The surface this binder covers on the SseB protein N-terminal domain-containing protein from Vagococcus runs from a helix bearing hydrophobic side chains, past a loop tyrosine, to an acidic patch. The binder is a 64-residue minibinder that lies across it with two helices.

Target sequence: MLFKSLKEKSNTSNPTEILAYLKEQSIQDYNGYLLFNLDHKEETFFKNLSFLADESTWTKEDLDGQVLIAQTIDNDYLFATESSVTIIPYSFNKQDSEIFDLPIWDFLIAFEENTLKTSILALN

Starting binder sequence: PTEAELEAYFEELRAHVYASMEEVEIYASLENRAKTQKYLRKVNDTFRQMAVVDRALRVIRANQ

Predicted complex (target, then binder):
């Protein structure tokens, strides 16, 4: 199991450190589905959000302190803190989003093992 | 937002519609109702987003 091994080796819950570790290990994606090569994608996310923002969407303030850690091929966005992962679908709507109180590695392990309860992400 | 930025986003949205419609076809052929409805919702949401971006483009072009 990839993420279980990486969790043991990295010894961190910090989103920025985890992304740096994945890059150091030359891991750019998981099964071509979770994409970790996020150059300019966080900037693009907030730009597109600013075009579409309304009473139903996330705001920049809502996501303060969150780091974009992955994007799916379906254009879902995974934002994280040290203790949580939020899946925001391409609609940007809060009520379509899912929040998991899991550190990033535990979230990724759950996805890898197909134990993550999600209606947004495709089954592994 | 610039005209070029909105045009790029519109093309991204268009590509997302096509990709989502392909998934609708796949899951409908597999008789997977839940996934079919999921991707149909993505299509509808993305069409609404395209309409917002198109309106913004019309305004920018009218003011040039």
């Amino acid at each position: 199991m990839l993420f279980k091994s990486l969790k043991e080796k990295s010894n961190t819950s910090n989103p920025t450190e985890i992304l740096a570790y994945l890059k150091e290990q030359s891991i750019q994606d998981y099964n071509g589905y979770l994409l970790f090569n996020l150059d300019h994608k966080e900037e693009t996310f907030f730009k597109n959000l600013s075009f579409l923002a309304d009473e139903s969407t996330w705001t920049k303030e809502d996501l303060d302190g969150q780091v974009l850690i992955a994007q799916t091929i379906d254009n879902d966005y995974l934002f994280a803190t040290e203790s949580s992962v939020t899946i925001i679908p391409y609609s940007f709507n809060k009520q379509d989003s899912e929040i998991f109180d899991l550190p990033i590695w535990d979230f990724l392990i759950a996805f890898e093992e197909n134990t993550l309860k999600t209606s947004i992400l495709a089954l592994n | 937002p610039t005209e070029a930025e909105l045009e790029a986003y519109f093309e991204e949205l268009r590509a997302h519609v096509y990709a989502s419609m392909e998934e609708v076809e796949i899951y409908a052929s597999l008789e997977n109702r839940a996934k079919t409805q999921k991707y149909l919702r993505k299509v509808n949401d993305t069409f609404r987003q395209m309409a917002v971006v198109d309106r913004a483009l019309r305004v920018i072009r009218a003011n040039q």

At the start, the binder's P1, L6, Y9, Q49 and V52 gather around the target's F51 and L52, and its E5 pairs with the target's K47. Binder residues E12, L13 and H16 meet the target's Y90, while Y39 and K42 on the binder reach the acidic pair, target D74 and D76. All structures and outcomes here are computed predictions, with nothing measured. Each variant is made from the best design so far, called the parent sequence.

Given H16F and K35M, the model expects improved binding, and both replacements are kept. On the binder's first helix, H16 hydrogen bonds to target N75 and rests on Y90. Phenylalanine gives up that bond but lies against target D74, N75 and Y90, while binder E12 stops packing against Y90. On the second helix, K35 only grazes target A122 and methionine has no lasting contact. The broader fit of the ring is the likelier cause, though the two changes are not separated.

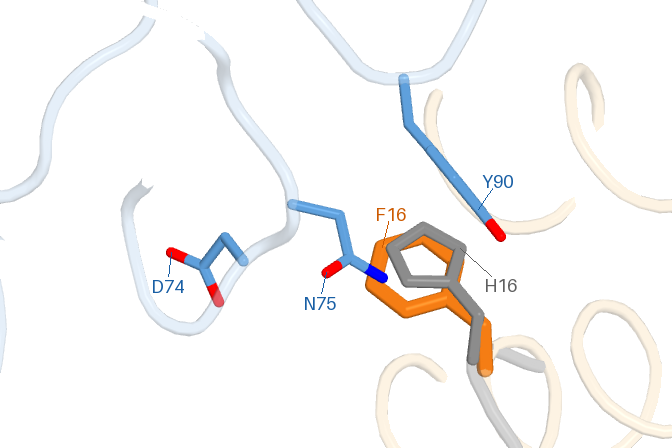
H16F with target D74, N75 and Y90, showing the old side chain in gray, the new one in orange and the target's residues in blue. Here and below, any dashes link polar atoms that lie close in one sampled model; the text follows the consensus of the predictions, so the two can differ.

With T46S on the binder, predicted binding is down against the parent sequence, so the variant is dropped. This second-helix position only brushes target Y90 with either side chain, and the contacts do not explain why losing a methyl group matters.

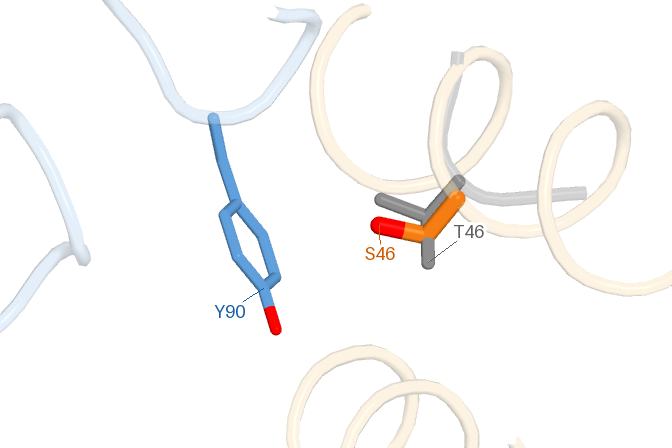
T46S beside target Y90.

The Y9H and K42L changes hurt predicted binding badly, and neither is kept. In the parent sequence, Y9 on the first helix covers target N48, F51 and L52, and K42 on the second forms a salt bridge with target D76. The variant cannot be placed reliably on the target. A smaller, more polar ring may suit the hydrophobic patch poorly, and leucine cannot pair with an aspartate, so either could be responsible.

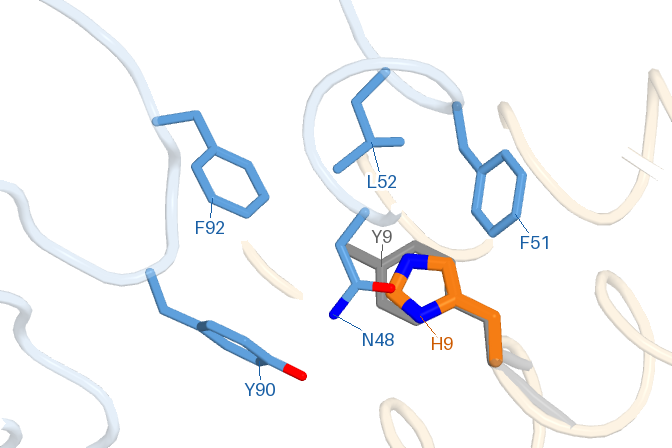
Y9H, with the variant laid onto the earlier design's pose, near target N48, F51, L52, Y90 and F92.

Given Y9F, K42Y, T46S and L57I, binding is expected to improve, and all four enter the parent sequence. F9 keeps the tyrosine's contacts and adds target Y90. Y42 trades the salt bridge with target D76 for a hydrogen bond, and binder Q49 gains a hydrogen bond to the backbone of target S91. Neither S46 nor I57, both on the second helix, touches the target consistently. The new rings are plausible contributors, but no single replacement can take the credit; T46S comes along despite doing worse by itself.

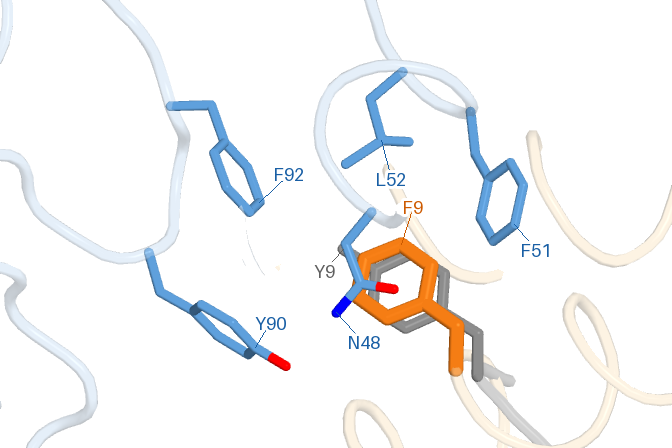
Y9F among target N48, F51, L52, Y90 and F92.

V53I and A56K on the binder put predicted binding above that of the parent sequence, and both carry forward. They sit late in the second helix. Valine scarcely reaches target L52, whereas isoleucine, one carbon larger, settles against it. Lysine skims target F51, where alanine had no regular contact, and binder E5 loses its packing against target K47. Fuller cover of the hydrophobic patch may explain the gain.

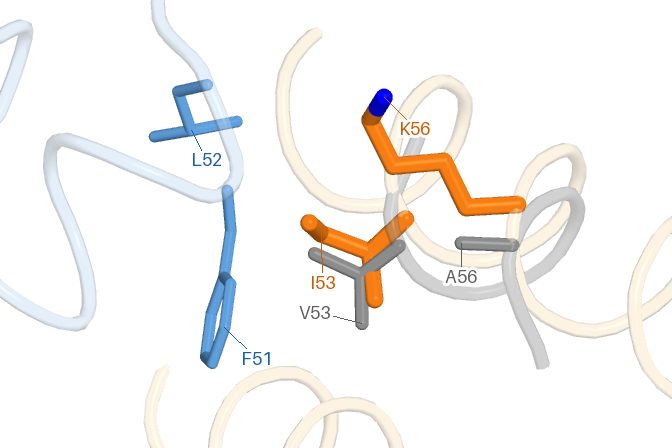
V53I and A56K with target F51 and L52.

The F9Y and K38R changes help predicted binding and are adopted. Position 9 returns to tyrosine, holding target N48, F51 and L52 but letting go of Y90. On the second helix, K38 already has a salt bridge to target D74 and a hydrogen bond to the backbone of I120. Arginine keeps both, and also pairs with target D76, hydrogen bonds to Y33 and leans on A122. Its broad, charged tip can serve several partners at once, which probably suits this acidic corner. Elsewhere, binder Y42 and D45 gain contact with target Y90, while E12 loses its hydrogen bond there and L13 its packing.

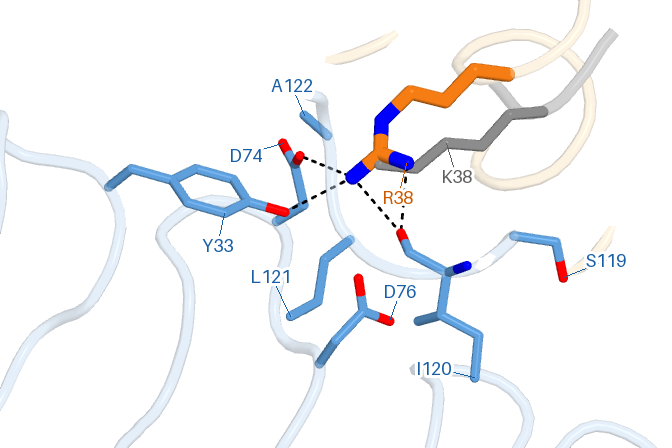
K38R with target Y33, D74, D76 and S119 through A122.

Given V17L, the model expects stronger binding, and the leucine stays. Neither side chain at this first-helix position makes lasting contact with the target, but binder L13, a turn away, regains its packing against target Y90. The effect may be indirect, with the larger residue adjusting how the helix sits.

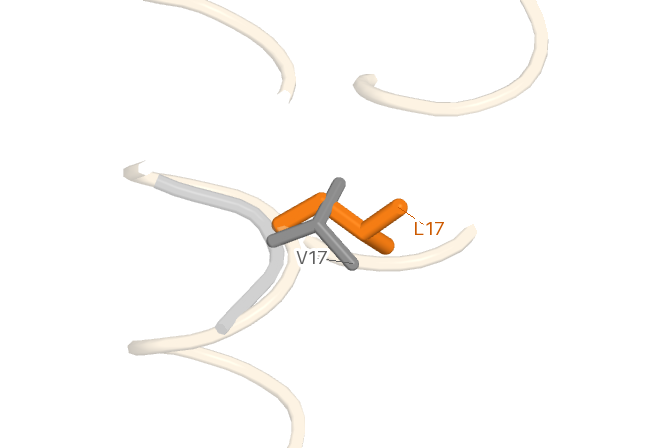
V17L, with no target residue close enough to be drawn.

With L13F on the binder, predicted binding falls far below that of the parent sequence, which keeps its leucine. L13 fits against target Y90, while the phenylalanine variant has no dependable bound arrangement. Both residues are hydrophobic, so the likely problem is shape: a rigid ring may not fit the space.

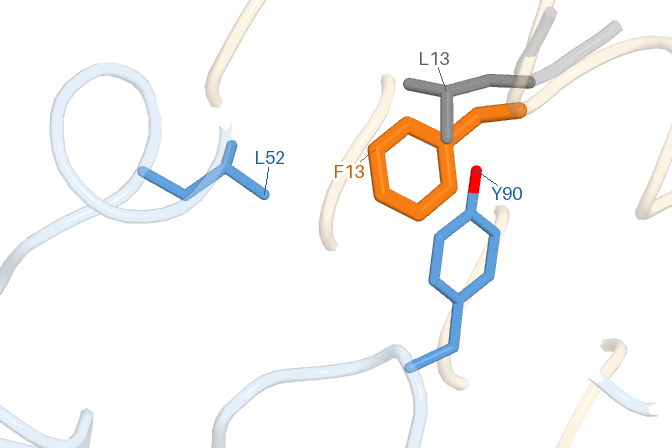
L13F near target L52 and Y90.

The Y42N and K56G changes sharply hurt modelled binding and are discarded. Y42 spans target D74, D76 and Y90 and hydrogen bonds to D76; the shorter asparagine reaches only Y90. Binder R38 also loses target Y33 and A122, although binder F16 picks up N75. Glycine removes the light touch on target F51 and tends to loosen helices, so both replacements may contribute.

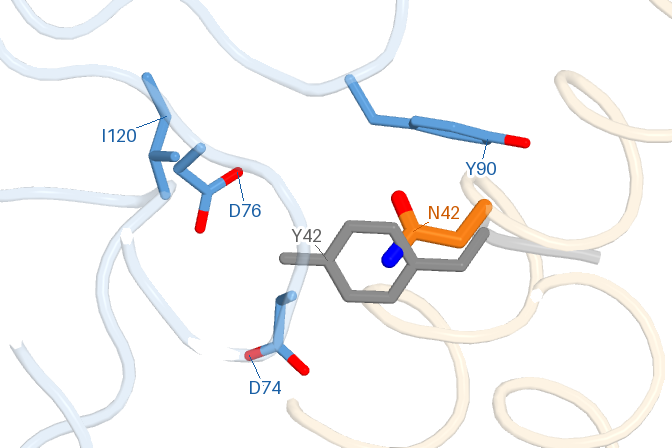
Y42N with target D74, D76, Y90 and I120.

Given P1W and F16R, expected binding is greatly diminished, and the parent sequence stands. At the binder's N-terminus, proline touches target F51, while tryptophan spreads over K47, S50 and F51 and hydrogen bonds to S50. R16 keeps target Y90 but loses the ring's contact with D74, forming no salt bridge in its place, and binder L13 comes off Y90. The losses around position 16 may outweigh the new contacts, though the tryptophan could carry its own cost.

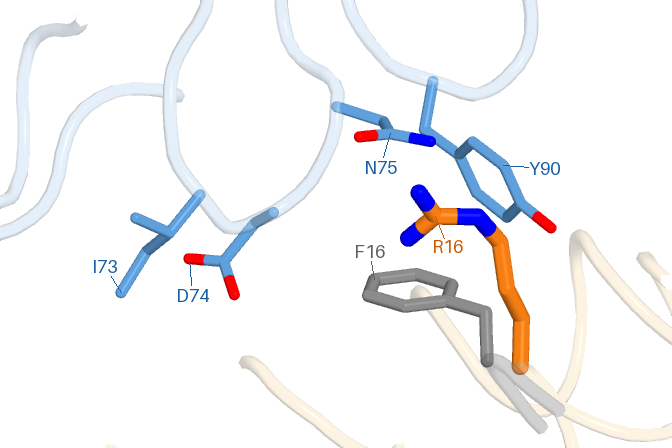
F16R beside target I73, D74, N75 and Y90.

R38I and K56M on the binder send predicted binding far down, and neither carries forward. The model finds no trustworthy placement for this variant. Isoleucine cannot reproduce arginine's salt bridges to target D74 and D76 or its side-chain hydrogen bonds. That looks more serious than altering K56, which merely grazes target F51, but the pairing leaves it an inference.

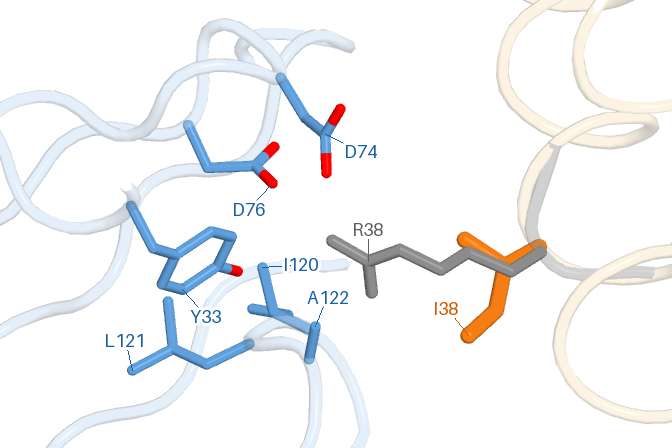
R38I, with the variant laid onto the earlier design's pose, near target Y33, D74, D76 and I120 through A122.

The F16V and I53W changes hurt predicted binding severely and are set aside. In the parent sequence, F16 lies on target D74 and Y90, and I53 on target F51 and L52. The variant's position is too uncertain to read contacts from. Valine may leave a gap at one site, and tryptophan may crowd the other.

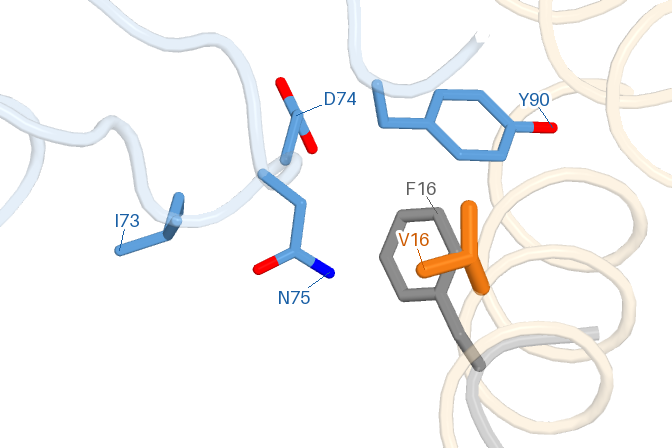
F16V near target I73, D74, N75 and Y90.

Given F16E and Y42E, the model expects much weaker binding, so both rings stay. Each ring had touched the acidic patch and target Y90; now E16 hardly reaches Y90 and E42 has no stable partner. The binder shifts, its K56 bonding to the backbone of target F51 and A53, while its E5 loses the salt bridge to K47, L13 leaves Y90 and R38 leaves Y33. Lost packing and repulsion from the target's aspartates are both plausible causes.

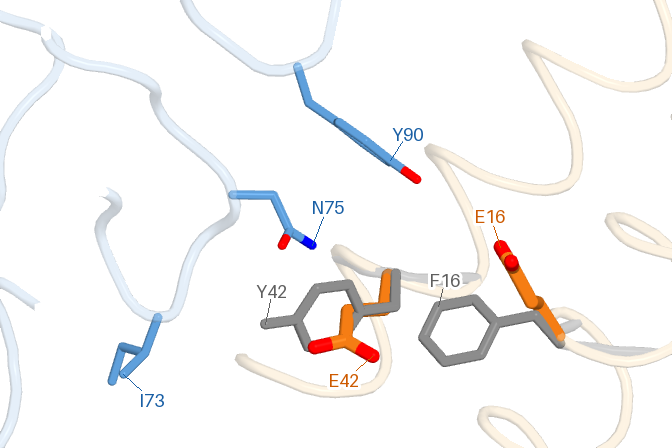
Y42E and F16E, with the old binder laid onto the new pose, near target I73, N75 and Y90.

With F16L on the binder, predicted binding is lower than for the parent sequence, and phenylalanine is retained. Leucine still meets target Y90 but misses D74, and binder L13 loses its hold on Y90. This lone replacement suggests that position 16 benefits from the ring's reach and flat face as well as its hydrophobicity.

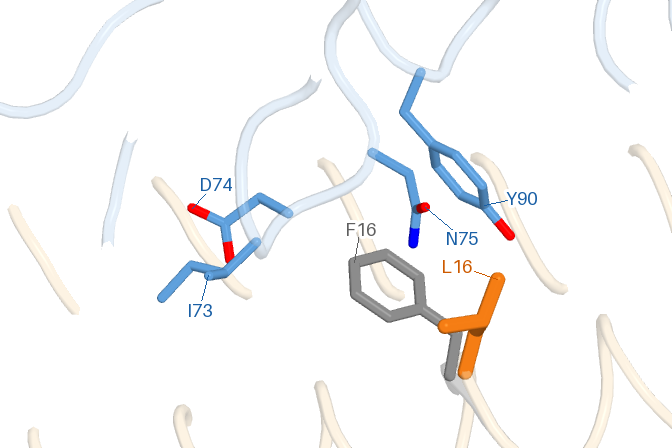
F16L with target I73, D74, N75 and Y90.

The F16I and Y42N changes do large harm to predicted binding and are not kept. I16 lies against target N75 and Y90, and N42 touches Y90 and makes a backbone hydrogen bond with it. Binder M35 and S46 gain contacts with target A122 and Y90 respectively, while binder D45 loses S91. Neither new residue reaches target D74 or D76, which suggests that staying on Y90 does not make up for leaving the acidic patch.

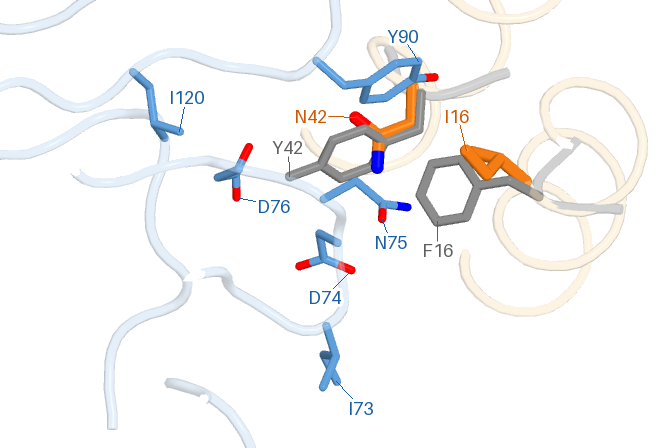
Y42N and F16I with target I73 through D76, Y90 and I120.

Given D45V and Q49K, expected binding is about unaltered, and the parent sequence remains. Midway along the second helix, valine sits against target Y90 and S91 just as aspartate does. Lysine preserves glutamine's contact with target L52 and its hydrogen bond to the Y90 backbone, and adds packing along Y90, S91 and F92. These positions may be tolerant, or the two effects may cancel.

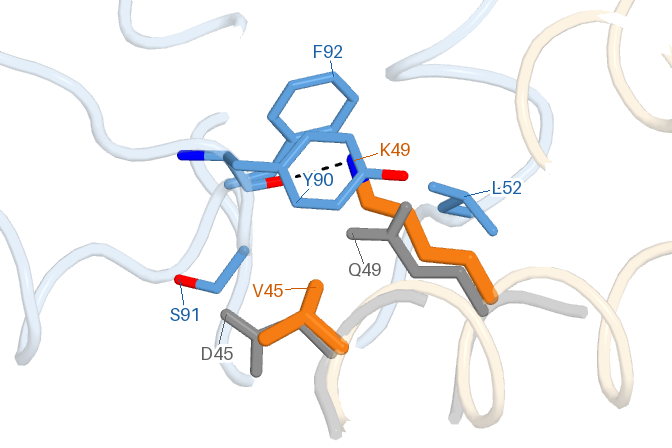
Q49K and D45V with target L52, Y90, S91 and F92.

R38H on the binder lowers predicted binding relative to the parent sequence, so arginine stays. Histidine hydrogen bonds to target D74 and still touches A122, but the salt bridges and the bonds to target Y33 and I120 disappear. Binder R41 takes up the I120 backbone, while binder Y39 loses its hydrogen bond to D74. A shorter, mostly neutral side chain seems a poorer match for the paired aspartates.

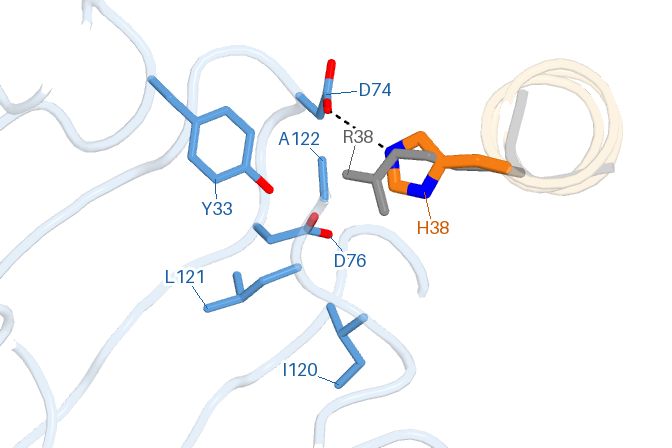
R38H with target Y33, D74, D76 and I120 through A122.

The best design overall is the parent sequence established with V17L. It differs from the start by H16F, V17L, K35M, K38R, K42Y, T46S, V53I, A56K and L57I, and it is predicted to bind far better, with a confidently modelled interface.

Final binder sequence: PTEAELEAYFEELRAFLYASMEEVEIYASLENRAMTQRYLRYVNDSFRQMAVIDRKIRVIRANQ

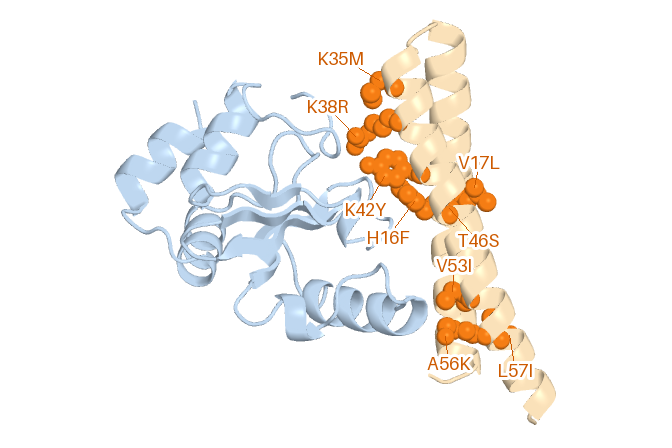
The whole final complex, with the target in pale blue, the binder in pale orange and the side chains that differ from the start as orange spheres.

At the target's acidic patch, the predictions favor a long, positive side chain at binder position 38, with arginine engaging both D74 and D76. Between that patch and target Y90 they favor aromatic rings: phenylalanine at binder position 16 and tyrosine, which can also hydrogen bond to D76, at 42. Leucine suits binder position 13 against Y90, and position 17 nearby. Over target F51 and L52, the favored designs carry tyrosine or phenylalanine at 9 and isoleucine at 53, while binder positions 45 and 49 appear to allow some freedom.

The clearest things to avoid, from single replacements, are phenylalanine at 13, leucine at 16 and histidine at 38. From combined replacements, the predictions also argue against acidic residues facing the target's aspartates, trading the rings at 16 and 42 for smaller side chains, and a hydrophobic residue in place of the charge at 38.